# A nanobody against a PemK-like toxin, swap by swap

An aspartate next to the end of the chain puts a negative charge at the edge of this binding site, beside an alanine-rich stretch of helix and a loop carrying two leucines. The target is a PemK-like, MazF-like toxin of a type II toxin-antitoxin system from Pseudonardiales-type bacteria (order Pseudonocardiales), and the binder is a nanobody of 117 residues.

Target sequence: MRRGEVWHYEPVIARAGQSTTRLIVSADSINRNEALPVVYVMHVVDSDPASLLAVRIGEQGWALATEIDRPVRKRLTEKLGEATTAEMEQVDAALRAVFDV

Starting nanobody: QVQLAESGGGLVQPGGSLRLSCSASGGTYRIKAMGWYRQAPGKQRELVASINIGERDVTNYADSVKGRFTISRDNVEKRVYLEMNNLKPEDTAVYYCNAYAGGRDYWGQGTQVTVSS

Predicted structure:
Amino acid sequence: MRRGEVWHYEPVIARAGQSTTRLIVSADSINRNEALPVVYVMHVVDSDPASLLAVRIGEQGWALATEIDRPVRKRLTEKLGEATTAEMEQVDAALRAVFDV
Amino acid sequence: QVQLAESGGGLVQPGGSLRLSCSASGGTYRIKAMGWYRQAPGKQRELVASINIGERDVTNYADSVKGRFTISRDNVEKRVYLEMNNLKPEDTAVYYCNAYAGGRDYWGQGTQVTVSS
């Protein structure tokens, strides 16, 4: 797993309307350390939320900097694709706005 | 509460230029991002351009406007501009100023831009 990869999330309990697409946003030092049970992600939704903190990720949808989670690695079951460098610059800016860094 | 006021819309011929301005007032939180959305009749509102405000500003553009439109802000952090060049009939829409502050998005009332022969 690497920062900028888009993965399928397999929920413990499936809920209708909940997104199962996740963008990995944790540092690669976290992502590469397989002794750590979790990574940090943004939720990716399939409809435009009309928010300055949502970032379009190719055909995957909109990554929400306001919807951050830390799933167990085993729940990320399939790599769906990768964000581009330009898309990750927008993600970085959105995360800085959320965290005030 | 943040209040947004747009200006600079109007009627222009194809190939022409307009400059939109948006001023923000009120509110107690720093504005972290500003931008412009547009909505044409019968279409969904779409992002045109945004600027994430920080030590180094980060800009984003819709593919349809790259190279023709430029977003900028003044150094007082409360005004954003959209410089629109080489305007096309497809750019006809209501343009909305948008800002993110205090965990929320704020919207202006919109300004009409019409590109017609």

Residues are numbered sequentially along each chain, not by an antibody scheme. At the start, the binder's Lys32 forms a salt bridge with that aspartate, target Asp100. Binder Asn52, Val58, Thr59 and Asn60 meet the target helix at Gln90 and Ala93, while Ala33, Tyr37, Trp107 and CDR3 meet the target loop from Ala50 to Leu53.

Structures and outcomes are all computed rather than measured, with each swap judged by how a structure prediction model scores the interface. Every step modifies the best design so far, the incumbent, and is compared with it.

1. What happens with Lys32→His in CDR1? Predicted binding is improved, and this variant becomes the incumbent. Histidine gives up the lysine's salt bridge but rests against both Ala97 and Asp100 of the target. Meanwhile binder Arg30 takes up a salt bridge to Asp100, and binder Tyr100 gains contact with target Leu52. The benefit may come from this rearrangement as much as from the histidine itself.

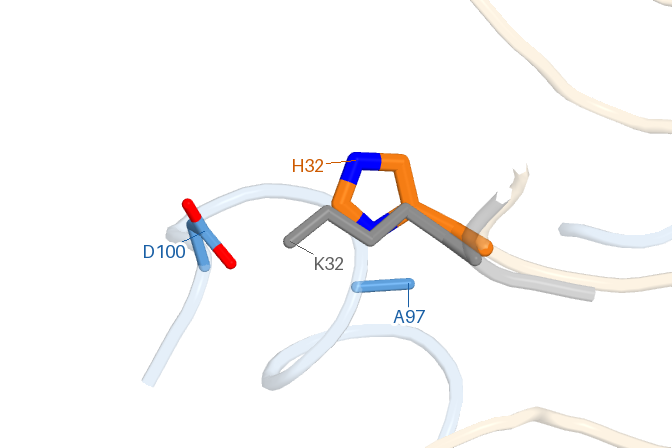
Lys32→His beside target Ala97 and Asp100, with the old side chain gray, the new one orange and target residues blue. In every panel, a dashed line is a polar contact in that particular model; a bond that most other predictions lack is treated as absent in the text.

2. How does the design fare with His32→Arg and, in CDR3, Asp105→Glu? The pair is superior by the score, and both swaps are carried forward. Arginine keeps the histidine's packing, adds a salt bridge to target Asp100 and hydrogen-bonds to the backbone of the terminal Val101. Glutamate retains the hydrogen bonds to target Ser51 and the Leu52 backbone, and now also lies against that leucine. This step cannot divide the credit between them.

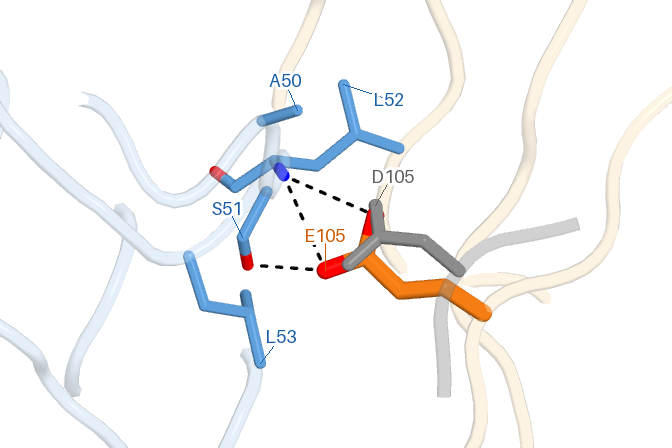
Asp105→Glu beside the target loop from Ala50 to Leu53.

3. What does Arg30→Ser do in CDR1? Predicted binding is sharply reduced, so the incumbent stays. Arg30 pairs with target Asp100, and a short, neutral serine cannot make a salt bridge. That loss is a plausible cause, but the variant cannot be placed reliably on the target, so its contacts are unknown.

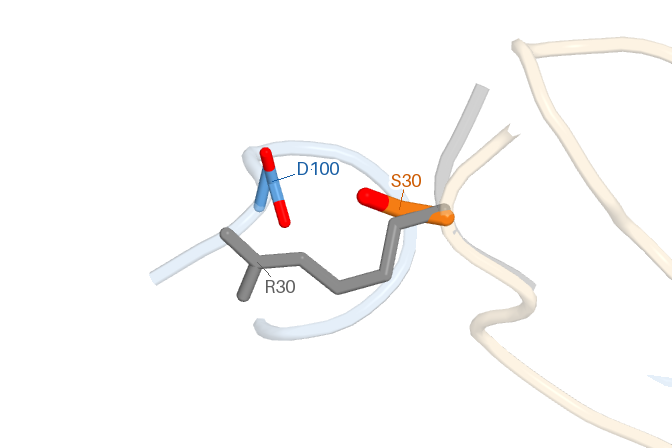
Arg30→Ser near target Asp100, with the variant laid onto the earlier design's pose.

4. Moving to CDR2, what comes of Asn52→Leu? It improves predicted binding and joins the incumbent. The asparagine touches target Ala93 and hydrogen-bonds to its backbone, whereas leucine forgoes the bond and covers both Ala93 and Ala94. A nonpolar side chain probably suits these methyl groups better. Elsewhere, binder Arg30 gains a hydrogen bond to the backbone of target Asp100, while binder Glu105 loses its bond to target Ser51.

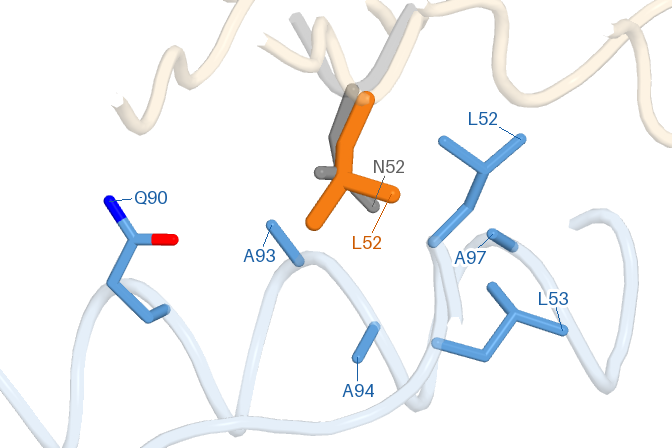
Binder Asn52→Leu among target residues including Ala93, Ala94 and Ala97.

5. And if that binder residue grows, with Leu52→Phe? Predicted binding is essentially unchanged, and leucine stays. The ring keeps the contacts with target Ala93 and Ala94 and extends to Ala97, while hydrogen bonds elsewhere are both gained and lost. The helix seems to accept a larger nonpolar group here without rewarding it.

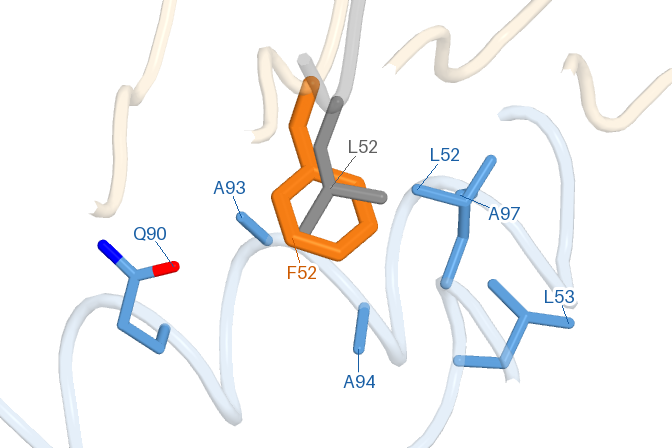
Binder Leu52→Phe among target residues including Ala93, Ala94 and Ala97.

6. What follows from Arg32→Trp together with Ala99→Asp in CDR3? The result is far inferior by the score. Tryptophan lies against target Arg96, Ala97 and Asp100, but the bond to Val101 disappears, as do the salt bridges from binder positions 30 and 32. Position 99 only grazes target Leu52, before and after. Lost charge pairing could be responsible, as could a new carboxylate near a nonpolar side chain.

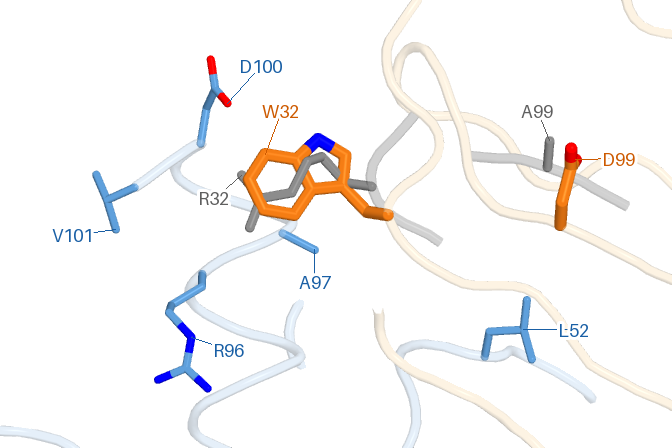
Arg32→Trp and Ala99→Asp with target Leu52, Arg96, Ala97, Asp100 and Val101.

7. What about going back to histidine with Arg32→His? Predicted binding is greatly reduced. Histidine still touches target Ala97 and Asp100, but offers Asp100 a hydrogen bond in place of a salt bridge and no longer bonds to Val101. Since binder Glu105 stays in place, this suggests that arginine contributes to the gain in step 2.

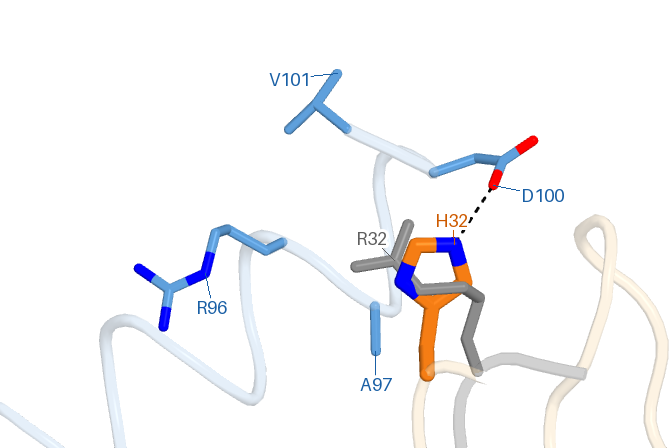
Arg32→His with target Arg96, Ala97, Asp100 and Val101.

8. How does an aliphatic side chain, Arg32→Leu, compare? By the score it is much inferior. Leucine keeps the contact with target Ala97 and loses those with Asp100 and Val101. It can apparently stand in for the hydrocarbon stem of arginine, but has nothing to replace the charged tip.

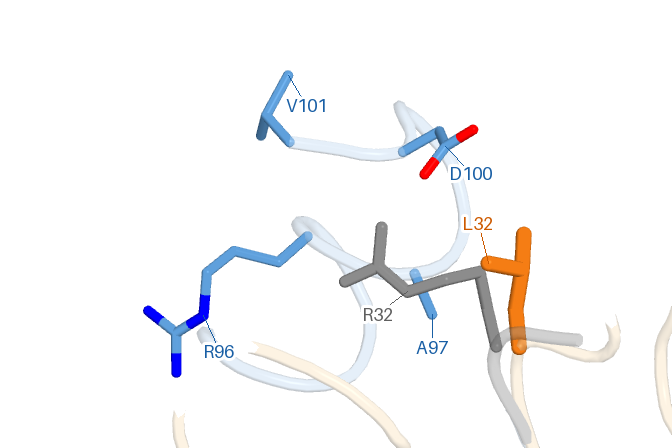
Arg32→Leu with target Arg96, Ala97, Asp100 and Val101.

9. What is the effect of Gly35→Met at the end of CDR1? Predicted binding is steeply reduced. The glycine only just reaches target Leu52, and the methionine variant yields no dependable binding arrangement. A long side chain may crowd the space that this leucine occupies or disturb the nanobody's own packing, though no contacts are available to decide.

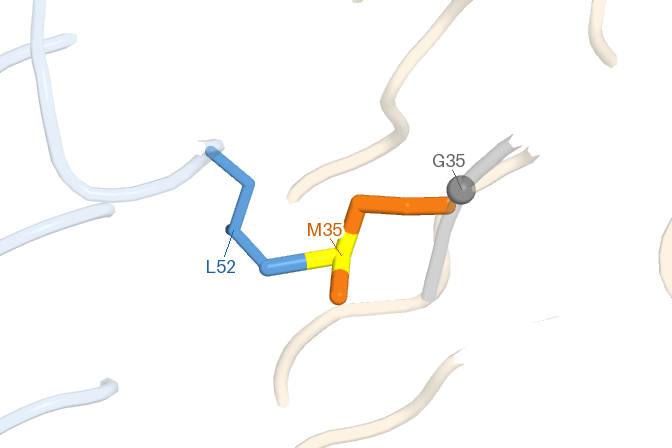
Gly35→Met near target Leu52.

10. What do two conservative swaps, Arg32→Lys and Thr59→Ser in CDR2, do together? They reduce predicted binding. Lysine keeps a salt bridge to target Asp100 but misses the Val101 backbone, and binder Arg30 loses its hold on Asp100. Ser59 also lacks the backbone hydrogen bond that threonine makes to target Gln90. With losses in both places, neither swap can take the blame alone.

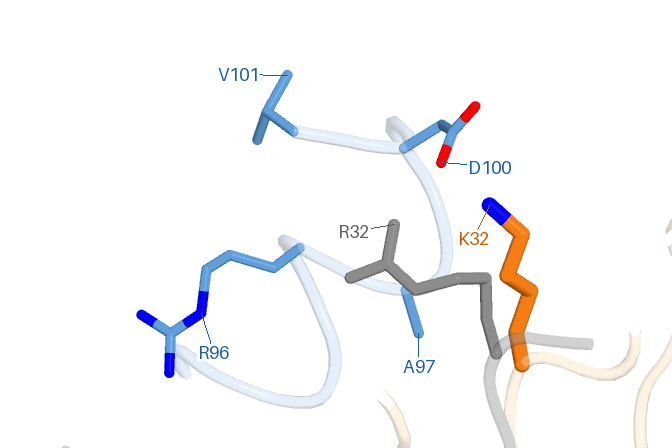
Arg32→Lys with target Arg96, Ala97, Asp100 and Val101.

11. Where does Gly35→Phe, paired with Val58→Leu in CDR2, leave the design? It is far inferior by the score. In the incumbent, Val58 sits against target Gln90 and Ala93, and Gly35 skims target Leu52, but the variant's placement is too uncertain to read. Crowding at position 35 would agree with step 9, while the effect of Leu58 remains unknown.

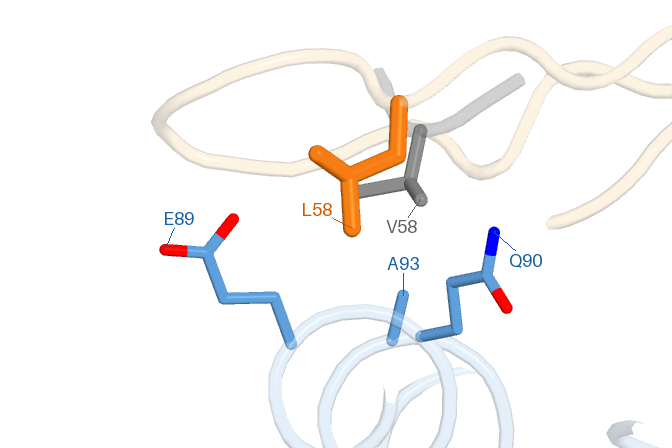
Val58→Leu with target Glu89, Gln90 and Ala93.

12. What does one added hydroxyl, Ala33→Ser in CDR1, bring? Predicted binding is greatly reduced. The alanine's methyl group rests on target Leu52, and with serine the model finds no trustworthy fit. A likely reading is that a polar group is costly beside a leucine side chain, which offers it no hydrogen bond.

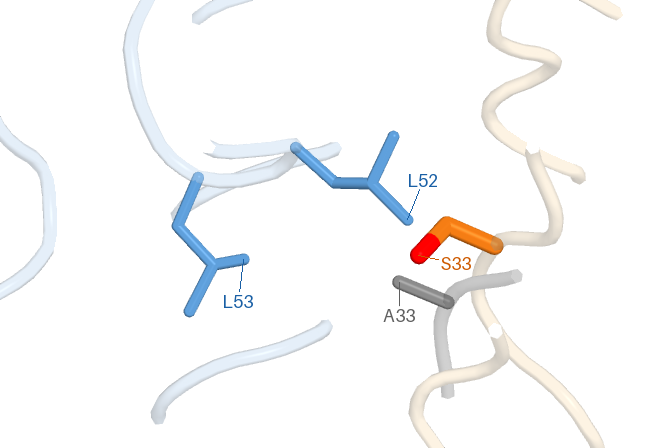
Ala33→Ser beside target Leu52 and Leu53.

13. How does Arg30→His turn out? It is inferior by the score. Arginine gives target Asp100 a salt bridge and a hydrogen bond to its backbone, whereas histidine offers only hydrogen bonding. Keeping some polar contact may be why the cost is smaller than with serine.

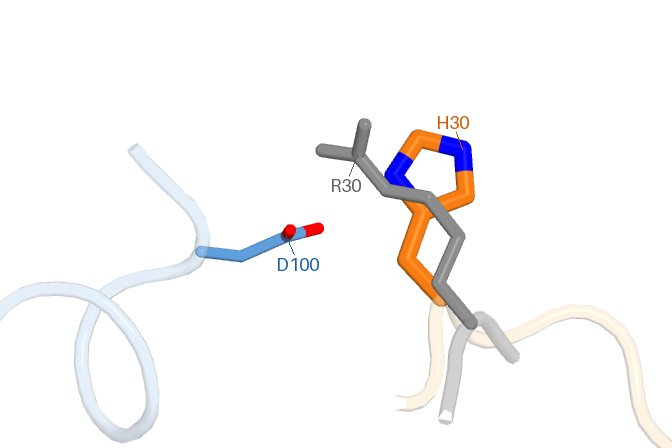
Arg30→His beside target Asp100.

14. And Arg30→Phe, combined with Ser50→Ala in the binder's CDR2? Here predicted binding is reduced by a wide margin. Phenylalanine makes no lasting contact with the target, and binder Arg32 loses its bond to target Val101. Binder position 50 merely brushes target Leu52 in either form. The contacts point toward position 30, although the two swaps are not separated.

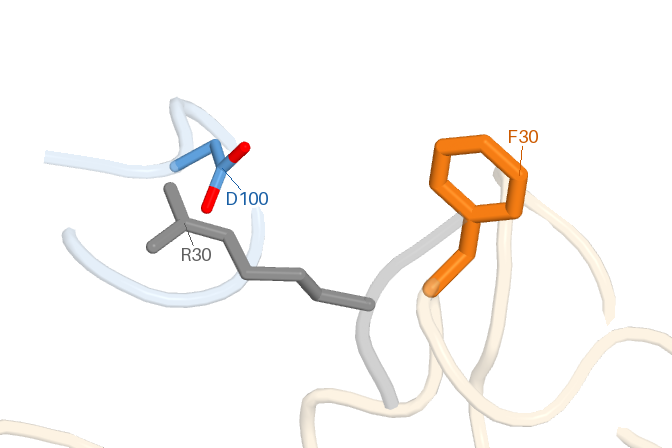
Arg30→Phe near target Asp100.

15. What does Arg32→Lys do by itself? Predicted binding is reduced, so this swap is harmful even without Ser59. Lysine preserves the contact with target Ala97 and the salt bridge to Asp100, but loses the packing against Asp100 and the bond to Val101. Positive charge seems to do only part of the job, with arginine's longer reach and broad hydrogen-bonding tip doing the rest.

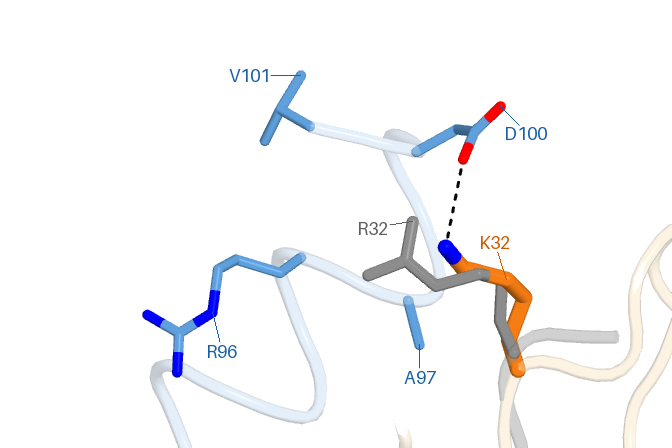
Arg32→Lys beside target Arg96, Ala97, Asp100 and Val101.

16. What if Arg32→Lys comes with Tyr100→Trp in the binder's CDR3? The combination is inferior by the score, much as lysine alone is. Tryptophan keeps the tyrosine's contact with target Leu53 and adds Val98, but the bond to target Val101 is gone, along with binder Arg30's bonds to target Asp100. The larger ring appears to be tolerated without repaying those losses.

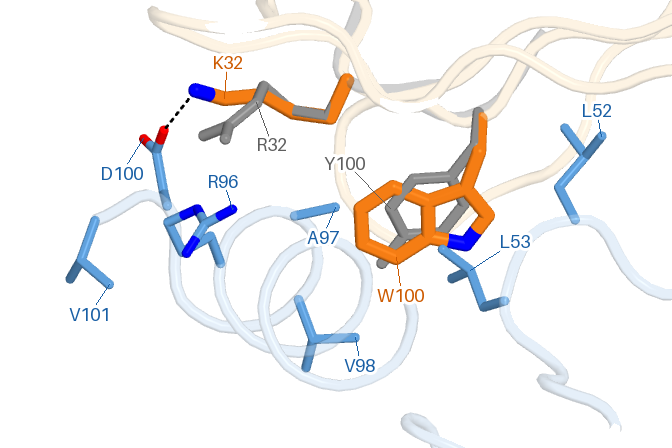
Arg32→Lys and Tyr100→Trp with target residues including Leu53, Val98, Asp100 and Val101.

17. How does the branched side chain of Arg32→Ile perform? Predicted binding is heavily reduced. Isoleucine has only glancing contact with target Leu53 and Ala97 and none with Asp100 or Val101, and binder Val58 loses touch with target Gln90. As with leucine, hydrogen bonds to target Ser51 return, evidently without making up the difference.

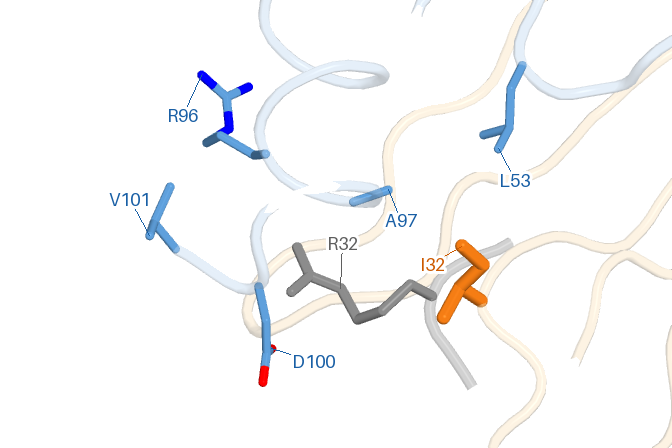
Arg32→Ile with target Leu53, Arg96, Ala97, Asp100 and Val101.

18. What results from Tyr100→Lys in the binder? It is far inferior by the score. Lysine still lies against target Leu53 and even adds Leu52, while binder Arg30 loses its bond to the backbone of target Asp100. These contacts hardly explain so large a drop. Perhaps a flexible, charged chain is a poor substitute for an aromatic ring beside two leucines.

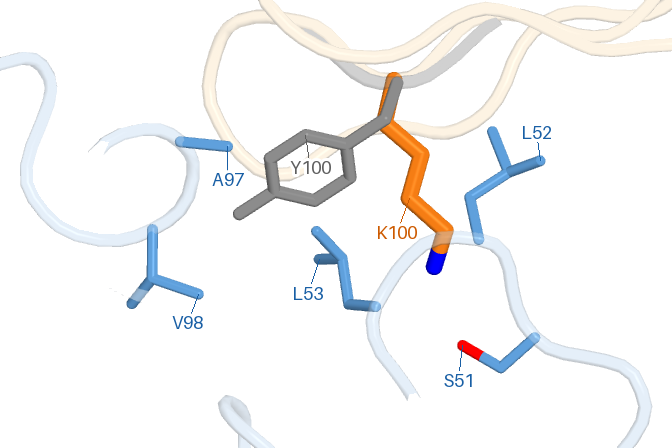
Tyr100→Lys with target Ser51, Leu52, Leu53, Ala97 and Val98.

The best design overall is the incumbent from step 4. It differs from the start by Lys32→Arg, Asn52→Leu and Asp105→Glu, its predicted binding is greatly improved, and its interface is modelled with confidence.

Final nanobody: QVQLAESGGGLVQPGGSLRLSCSASGGTYRIRAMGWYRQAPGKQRELVASILIGERDVTNYADSVKGRFTISRDNVEKRVYLEMNNLKPEDTAVYYCNAYAGGREYWGQGTQVTVSS

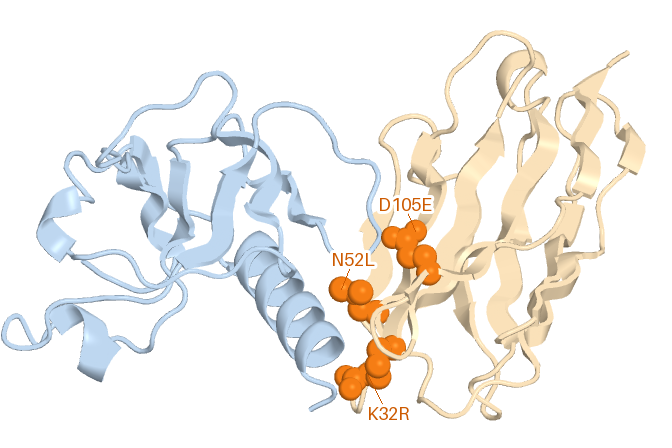
The final complex, with the target pale blue, the binder pale orange and the side chains that differ from the start as orange spheres.

So what does this target want from a binder? At its Asp100 and Val101, the predictions favor arginine at both binder positions 30 and 32, combining salt bridges with hydrogen bonds to the target backbone. Every variant that replaces either arginine fares worse. Histidine beats lysine at position 32 in the starting design but trails it later, so the order of the substitutes seems to depend on their surroundings.

Along the target helix, the predictions favor a nonpolar residue at binder position 52 over Ala93 and Ala94, with leucine and phenylalanine about equal. Binder Val58, Thr59 and Asn60 complete this patch at target Gln90. Binder Glu105 is carried along, but its own value is never isolated.

Around target Leu52 and Leu53, the favored surface is largely nonpolar, made of binder Ala33, Tyr37, Leu47 and an aromatic ring at position 100, with Gly35 left small. The predictions argue against a hydroxyl at binder position 33, bulk at 35, lysine at 100, and giving up either of the arginines that hold the end of the target chain.